# Designing a nanobody against a bacterial cytoplasmic protein

The target, a bacterial cytoplasmic protein: MEKTVLFAFRGDPLCFVHVLLNALDLKRRGQEGLIVLEGESVKLVGPMSESGHFLNPLYKKAKEAGLIYGACKACATKLDALAPIEKEGIPLVGDMANHPSMGAFIEKGYKIITF

The starting binder, a 115-residue nanobody: EVQLVESGGGLVQTGDSLRLSCAASGSTFGISVMAWFRQAPGKQRELVARVFRSGLTAYADFAKVRFTISRDTAKQTVYLQMSSLRPEDTAVYYCAVNRGYTQYWGQGTQVTVSS

A model of the two together, with the target as the first chain:
């Protein structure tokens, strides 16, 4: 089974729609496509969780499929996104100086794609 | 449909260890994620740990040091090894799995940690 992790850095919803679409497409193809929220993308969790946000249907589908691996601990702290991330049950990841390590995924055979 | 049966909960003392088990049955082919959540009285349900089909794990901060999640793919069973238990770990622990685009939940098992 092919394994991919999508690291999302940008807080632009028009960029993030592609992260959600590609994670879901990888799953449809029988592959593992996980999402790591980094940088300003951590700020999207609150808005996306609300039913009026245009990303909400894709976000909910990805979340219910178990595709959201976690969010950067340092970024969520610095950008005041901790509360919405905790409310959504998204783990905080900080294994590399409070940031998610790409190297840890590489060691486990994941391909890395950044957005 | 997926059915989940949790076991291993109970009353223990501070410092004790417990191992929770959750067996999945029914339509278990294609389970991508197995997880443990917990809900303490008066609090929202929160993620404890996840294990992905690839073997990748993710932990809540409170669980990283003291808890270990693992899965037996052949038995479709997920385990939570809890050590150095504290009164604040008192909660109902729920097993959850993701199959396709649906998350399934167990009925929960009570863990009570006395002083």
């Amino acid at each position: 089974m092919e394994k991919t992790v999508l690291f999302a850095f940008r807080g632009d919803p028009l960029c993030f729609v592609h992260v959600l679409l590609n994670a879901l497409d990888l799953k449809r193809r029988g592959q593992e496509g996980l999402i790591v929220l980094e940088g300003e993308s951590v700020k999207l969790v609150g808005p996306m969780s609300e039913s009026g946000h245009f990303l909400n249907p894709l976000y909910k589908k990805a979340k219910e499929a178990g595709l959201i691996y976690g969010a950067c601990k340092a970024c969520a702290t610095k950008l005041d996104a901790l509360a919405p991330i905790e409310k959504e049950g998204i783990p905080l990841v900080g294994d590399m100086a409070n940031h998610p390590s790409m190297g840890a995924f590489i060691e486990k055979g994941y391909k890395i794609i950044t957005f | 449909e997926v059915q989940l049966v949790e076991s291993g909960g109970g009353l223990v003392q501070t410092g004790d260890s417990l191992r929770l088990s959750c067996a999945a049955s029914g339509s278990t082919f294609g389970i991508s994620v197995m997880a443990w959540f917990r809900q303490a009285p008066g609090k929202q349900r929160e993620l404890v740990a996840r294990v992905f089909r690839s073997g990748l794990t993710a932990y809540a901060d409170f669980a990283k040091v003291r808890f270990t999640i693992s899965r037996d793919t052949a038995k479709q069973t997920v385990y939570l090894q809890m050590s150095s238990l504290r009164p604040e770990d008192t909660a109902v622990y729920y097993c959850a799995v993701n199959r396709g685009y649906t998350q399934y939940w167990g009925q929960g098992t009570q863990v009570t940690v006395s002083s």

The site combines a hydrophobic patch (target L34, Y69, P91, F105 and Y110) with a loop at G66 and helices bearing K27, K61 and E64. The binder's CDR2 loop covers the patch, while CDR3 meets the helices. Numbering is sequential along each chain and follows no antibody scheme.

All structures and binding changes here come from computation, and none has been observed experimentally. Each trial modifies the working design, the best so far, and is compared with it.

## Trial 1: L56F

Binder L56, in CDR2, nestles against target Y69, F105, K108 and Y110. How does phenylalanine fare there?

Prediction: The variant ranks much worse, with no reliable binding pose. An aromatic ring might seem suited to these neighbours, but it is probably too large or rigid for the space.

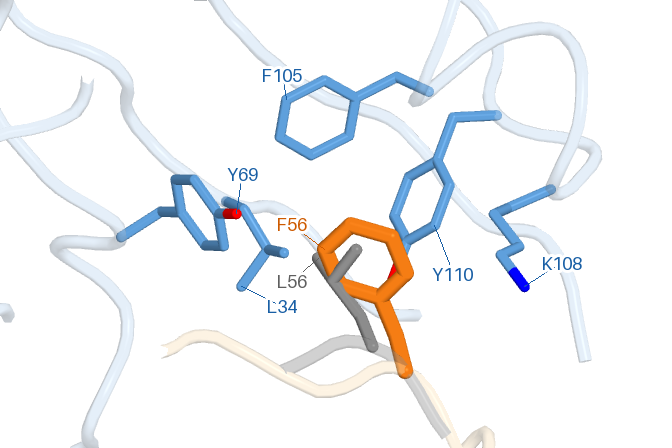
L56F beside target Y69, F105, K108 and Y110, with the old side chain gray, the new one orange and target residues blue. Only one of the repeated predictions is pictured each time, with dashes for its possible hydrogen bonds; only those that persist from model to model count as bonds in the text.

## Trial 2: N98L

In CDR3, binder N98 hydrogen-bonds to the backbone of target E64 and rests on A65 and G66. What does leucine do here?

Prediction: Predicted binding is far weaker, and the binder cannot be placed with confidence. Leucine is similar in size but has no side-chain hydrogen-bond donor, which this stretch of backbone likely needs.

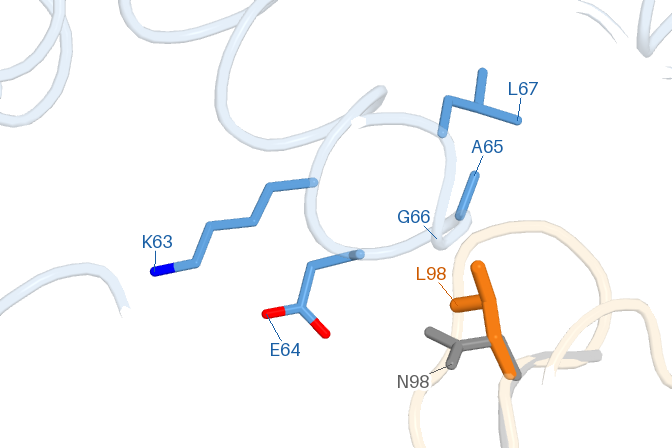
N98L overlaid on the earlier pose, near target E64, A65 and G66.

## Trial 3: L56E + N98Q

Binder L56 sits among target Y69, F105 and Y110, and N98 bonds to the target's E64 backbone. What follows with glutamate at 56 and a longer amide at 98?

Prediction: The pair ranks far lower and yields no dependable complex. Glutamate may bury a charge among aromatic rings, and glutamine may overshoot the backbone. Either could be responsible.

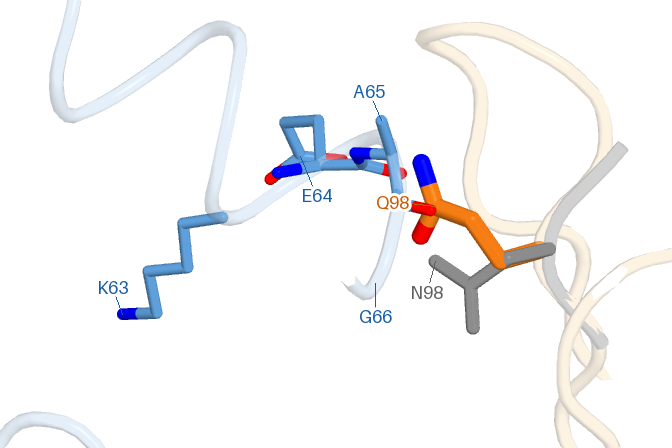
N98Q overlaid on the earlier pose, near target E64, A65 and G66.

## Trial 4: R53K + N98M

Binder R53, in CDR2, leans on target M1, while N98 meets E64 through G66. How do lysine and methionine compare?

Prediction: These changes are expected to reduce affinity sharply, and the pose is uncertain. Lysine preserves the charge, so suspicion falls on methionine, which lacks a donor just as leucine does. Neither is tested alone.

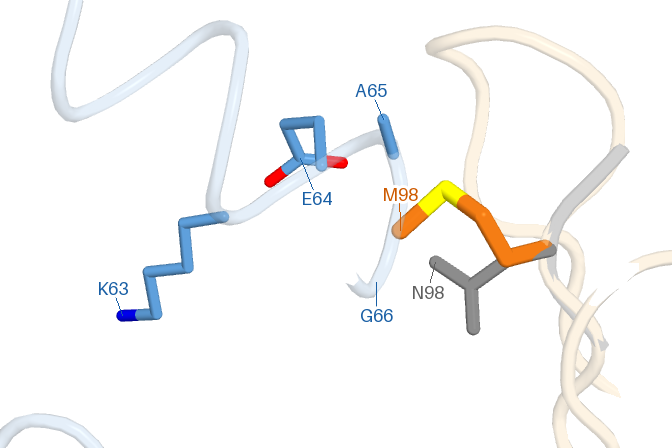
N98M overlaid on the earlier pose, near target E64, A65 and G66.

## Trial 5: S54R + Y101V

Binder S54, in CDR2, touches target K3 and hydrogen-bonds to E32 and Y110. Binder Y101, in CDR3, lies across target L24, K27, K61 and A65. What happens when the first grows and the second shrinks?

Prediction: The design ranks much lower, with no trustworthy pose. Arginine may crowd a tight polar spot, while valine probably cannot cover the surface that tyrosine spans.

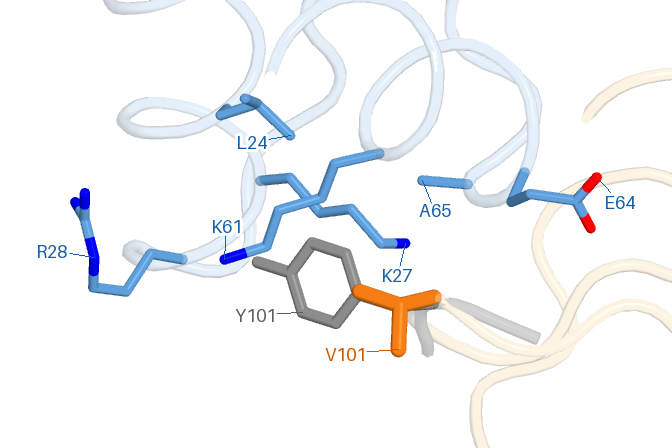
Y101V overlaid on the earlier pose, near target L24, K27, K61 and A65.

## Trial 6: S54K

Binder S54 bonds to target E32 and Y110, next to K3. What is the effect of lysine alone?

Prediction: It is predicted to be strongly deleterious, leaving the docking unresolved. Lysine could in principle pair with target E32, but a long, positive side chain beside K3 seems a poor substitute for a compact hydroxyl.

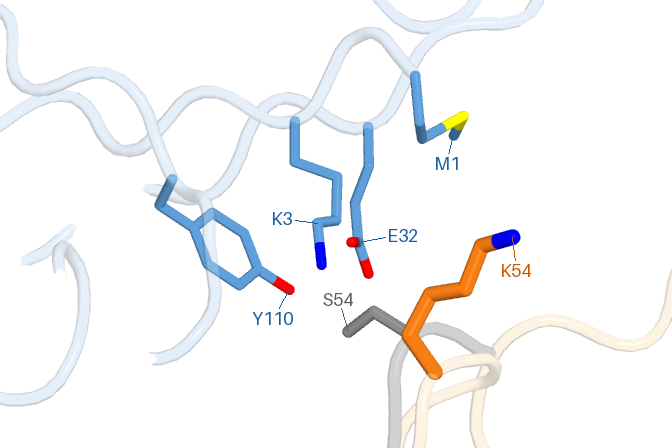
S54K beside target K3, E32 and Y110.

## Trial 7: F52Y

Binder F52, in CDR2, presses against target L34 and Y69. What does adding a hydroxyl do?

Prediction: F52Y ranks better and enters the working design. The ring keeps both partners, and no new contact accounts for the gain. The hydroxyl may suit the polar rim of the patch, near target E32 and the G66 backbone.

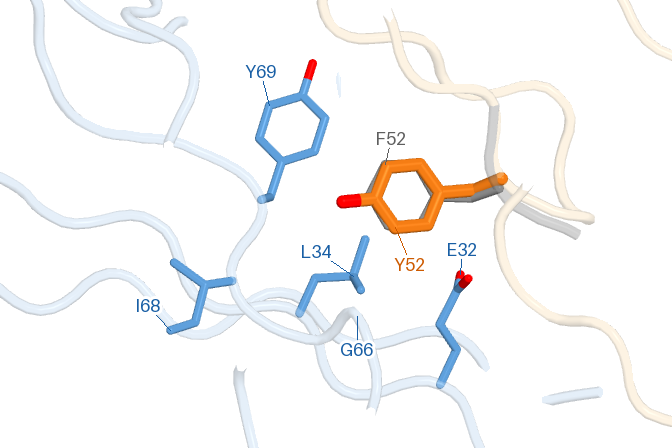
F52Y beside target E32, L34, G66 and Y69.

## Trial 8: Y101Q

The ring of binder Y101 spans target L24, K27, K61 and A65. How does glutamine compare?

Prediction: Predicted binding is much weaker. Q101 only grazes target L24 and K27. Binder Y52 gains contact with target E32 and a hydrogen bond to the G66 backbone, but binder R50 loses its bonds to the backbone of target I68 and G89. A broad ring probably fits leucine and the lysines' hydrocarbon stems better than an amide does.

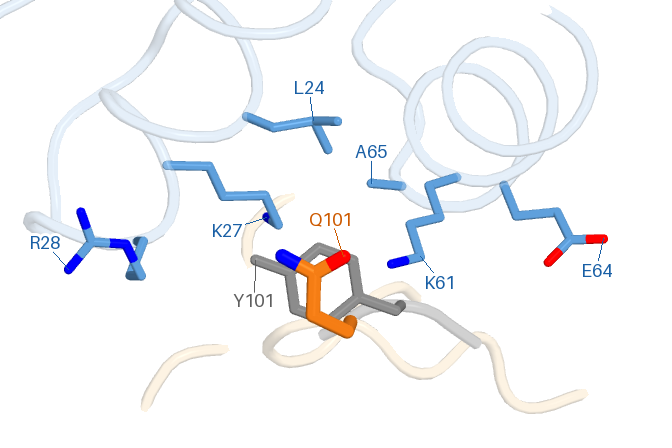
Y101Q beside target L24, K27, K61 and A65.

## Trial 9: Y52S + N98E

Binder Y52 covers target L34 and Y69, while N98 touches A65 and bonds to the E64 backbone. What comes of serine and glutamate?

Prediction: This combination ranks far worse and has no credible pose. Serine gives up the ring's packing, and glutamate brings negative charge, with no donor, near target E64. Both are plausible causes.

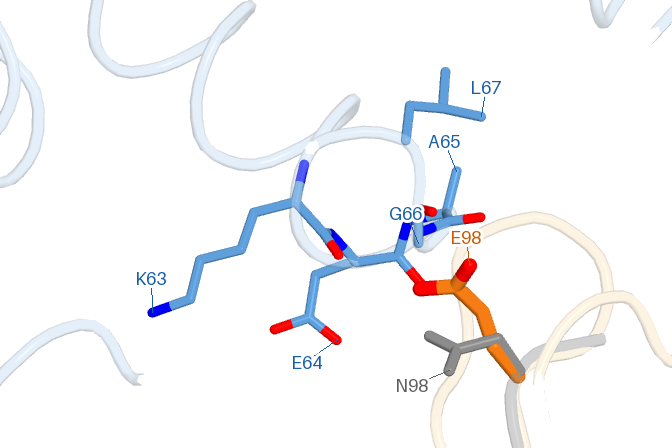
N98E overlaid on the earlier pose, near target E64, A65 and G66.

## Trial 10: V33T + Y59I

Binder V33, in CDR1, rests on target G66, and Y59, in CDR2, skims P91 and L92. How do threonine and isoleucine fare?

Prediction: A large loss of affinity is expected. T33 hardly reaches target G66, I59 just brushes L92, and binder R50 loses its bonds to the I68 and G89 backbone. The changes may disturb how the binder sits, though their separate effects are unknown.

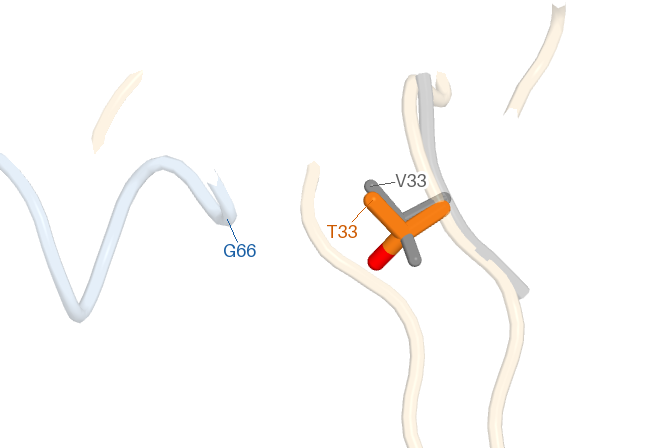
V33T beside target G66.

## Trial 11: Y59F

Binder Y59 makes only glancing contact with target P91 and L92. What does removing its hydroxyl do?

Prediction: The change is predicted to be neutral, and the working design keeps Y59. F59 still brushes target P91, suggesting that the hydroxyl contributes little.

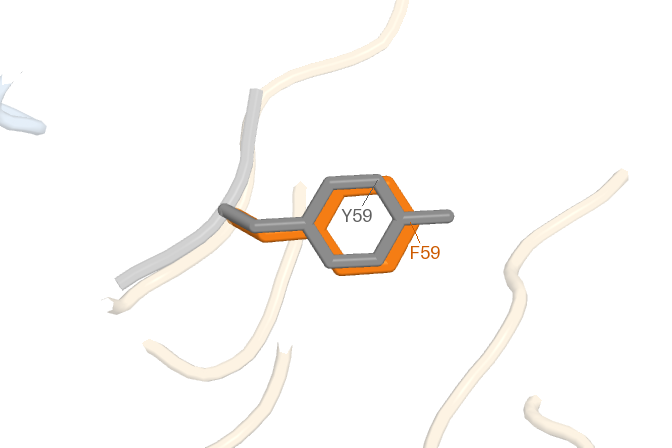
Y59F, with no target residue near enough to be drawn.

## Trial 12: Y52K

Binder Y52 lies against target L34 and Y69. What happens with lysine in its place?

Prediction: The variant ranks far lower, and no convincing complex forms in the model. A flexible, charged side chain likely cannot replace a flat ring on this hydrophobic surface.

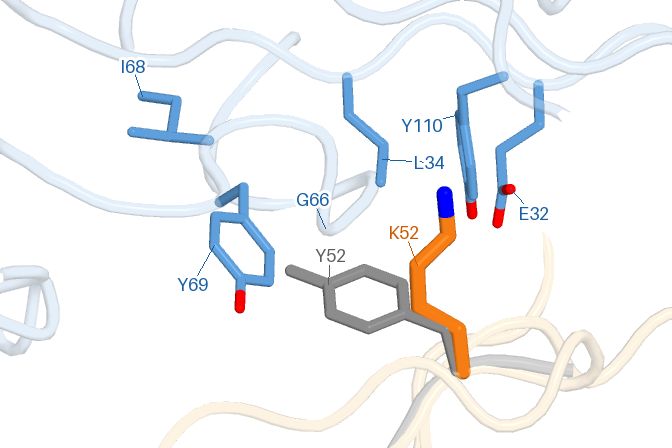
Y52K overlaid on the earlier pose, near target E32, L34 and Y69.

## Trial 13: N98H + Q103M

Binder N98 bonds to the target's E64 backbone and touches A65, while Q103, also in CDR3, grazes E64. How do histidine and methionine perform?

Prediction: Predicted binding is stronger, and both changes are carried forward. H98 hydrogen-bonds to the backbone of target E64 and G66 and packs along E64, A65 and G66. M103 still only grazes E64. Histidine's compact, flat ring may position a donor better than the longer glutamine, although this pair does not isolate its contribution.

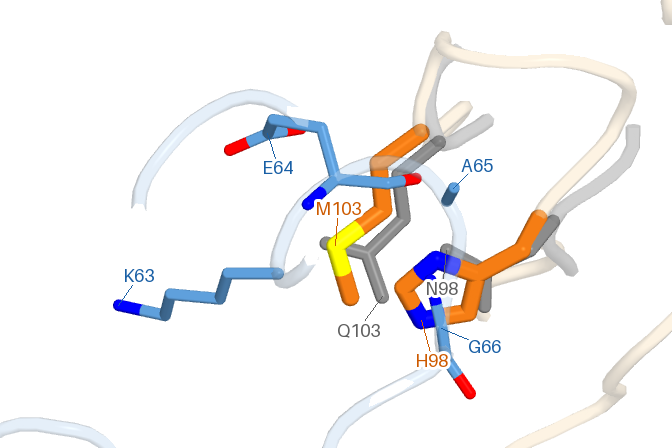
N98H + Q103M near target E64, A65 and G66.

## Trial 14: F29S + G55D

Neither binder F29, in CDR1, nor G55, in CDR2, has a lasting contact with the target. What do serine and aspartate do there?

Prediction: The pair ranks higher and joins the working design. Neither new residue makes steady contact, but binder S54 regains a hydrogen bond to target E32 that had lapsed since the start. An indirect effect on loop shape is possible, though the contacts do not establish it.

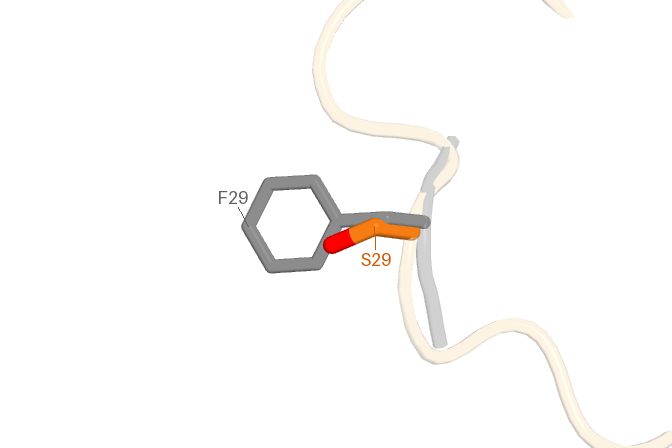
F29S, with no target residue near enough to be drawn.

## Trial 15: R53I + G100Y

Binder R53 now only brushes target M1 and E32, and G100, in CDR3, skims K27, E64 and A65. What is the effect of isoleucine and tyrosine?

Prediction: The ranking is about the same, and neither change is kept. Both residues make the same faint contacts as before, so the added hydrophobic surface apparently finds little to grip.

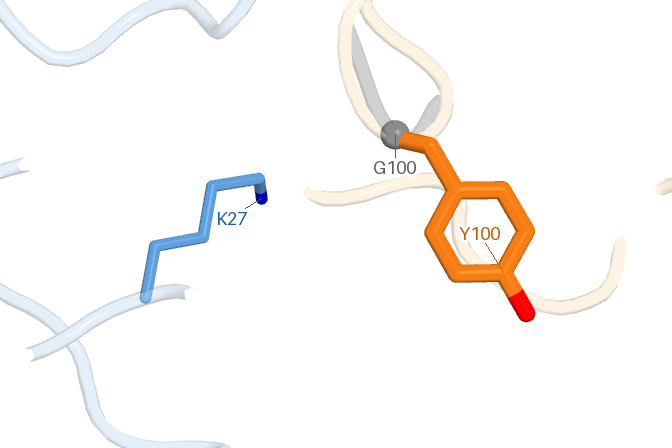
G100Y beside target K27.

## Trial 16: V33A + G100E

Binder V33 sits on target G66, while G100 lightly touches K27, E64 and A65. What follows with alanine and glutamate?

Prediction: The pair is expected to enhance affinity, and the working design takes both. A33 has no steady contact, E100 hydrogen-bonds through its backbone to target K27, and binder Y52 gains a bond to the G66 backbone. Binder R50 loses its bond to target I68, H98 its packing on E64, and Y101 its packing on A65. Alanine may let CDR2 settle differently, and glutamate may suit the nearby lysine, but the credit cannot be divided.

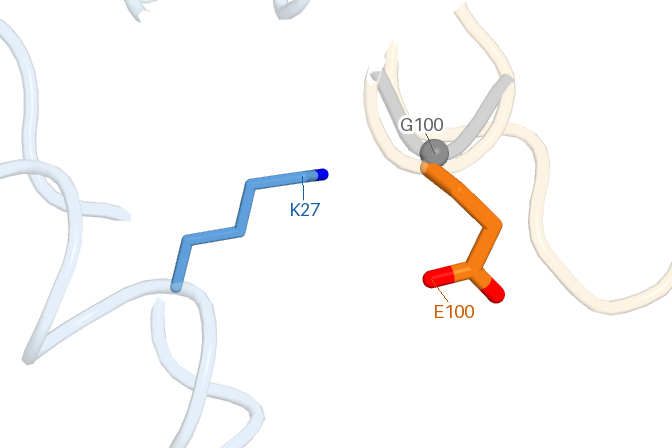
G100E beside target K27.

## Trial 17: S54N + A58G

Binder S54 bonds to target E32 and Y110, and A58, also in CDR2, tucks against Y69 and P91. How do asparagine and glycine fare?

Prediction: The variant ranks much worse, and its placement is unreliable. Even asparagine may be too large at 54, while glycine removes a packing methyl group and may loosen the backbone.

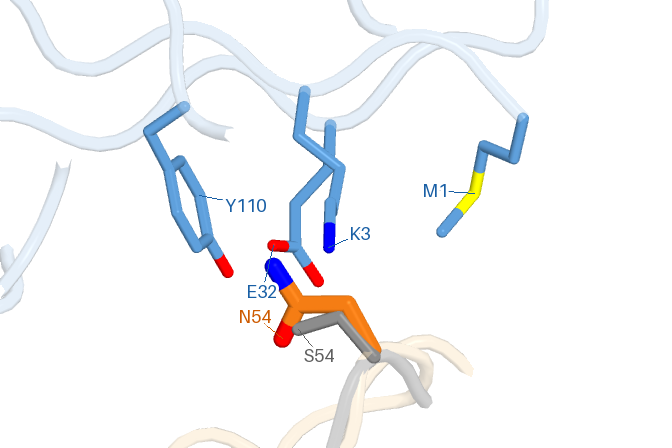
S54N overlaid on the earlier pose, near target K3, E32 and Y110.

## Trial 18: S32R

Binder S32, in CDR1, has slight contact with target K27 and A65. What does arginine do here?

Prediction: Predicted binding is weaker. R32 packs against target K27 and bonds to the backbone of K27 and Q31, but brings two positive charges together. Binder E100 trades its backbone bond to K27 for a salt bridge, and binder R53 settles on target M1. Repulsion may outweigh these added contacts.

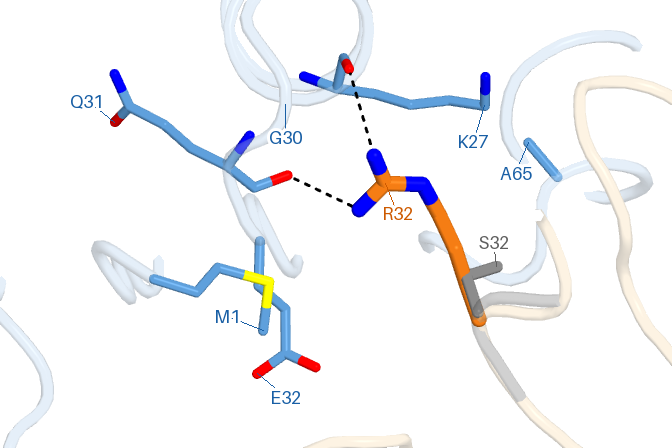
S32R beside target K27, Q31 and A65.

## Trial 19: Y52L + L56F

Binder Y52 covers target L34 and Y69 and bonds to the G66 backbone, while L56 sits among Y69, F105, K108 and Y110. What happens when the aromatic and aliphatic side chains trade places?

Prediction: The swap is predicted to be severely deleterious, with no well-defined pose. L56F is already very costly alone in trial 1, and leucine at 52 evidently does not compensate.

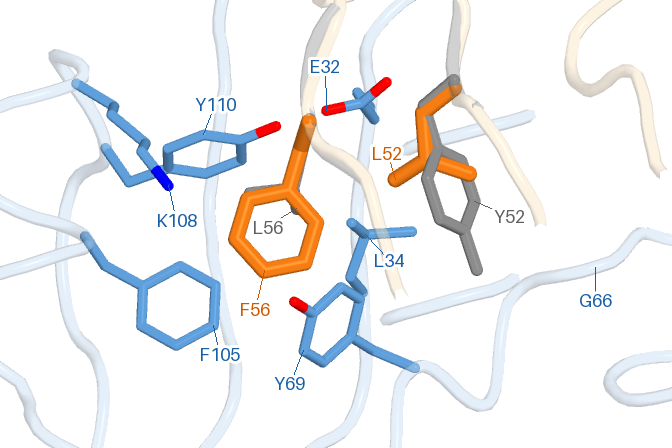
Y52L + L56F overlaid on the earlier pose, near target L34, Y69, F105 and Y110.

## The final design

The best design comes from trial 16 and carries F29S + V33A + F52Y + G55D + N98H + G100E + Q103M. It ranks far higher than the start, and its interface is modelled with confidence.

Its sequence: EVQLVESGGGLVQTGDSLRLSCAASGSTSGISAMAWFRQAPGKQRELVARVYRSDLTAYADFAKVRFTISRDTAKQTVYLQMSSLRPEDTAVYYCAVHREYTMYWGQGTQVTVSS

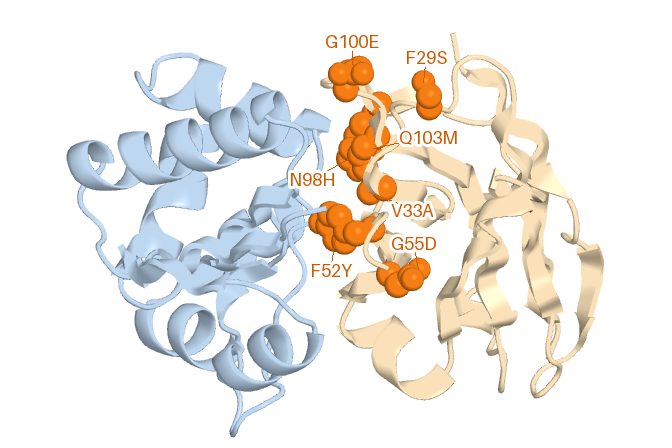
The final complex, with the target pale blue, the binder pale orange and the side chains that differ from the start as orange spheres.

## What this target wants

The predictions favor a closely fitted CDR2. Binder position 52 suits an aromatic ring on target L34 and Y69, preferably tyrosine, which in the final design also bonds to the G66 backbone. Position 54 suits a small serine bonding to target E32 and Y110, and 56 suits leucine among the target's aromatic rings. Binder T57 and A58 complete the contact with target Y69.

In CDR3, they favor a compact hydrogen-bond donor at 98 facing the target's E64 and G66 backbone, and tyrosine at 101 across target L24, K27 and K61. H98 with M103, E100 with A33, and S29 with D55 are supported only as pairs.

The final model also uses the framework. Binder L47 rests on target P91, binder D61 forms a salt bridge with target K73, and binder Q44 and K64 bond to the backbone of target K87 and L92, respectively. None of these binder positions is varied.

The predictions argue against losing the ring at 52 or 101, enlarging 54 or 56, putting a side chain without a donor at 98, and placing arginine at 32 beside target K27.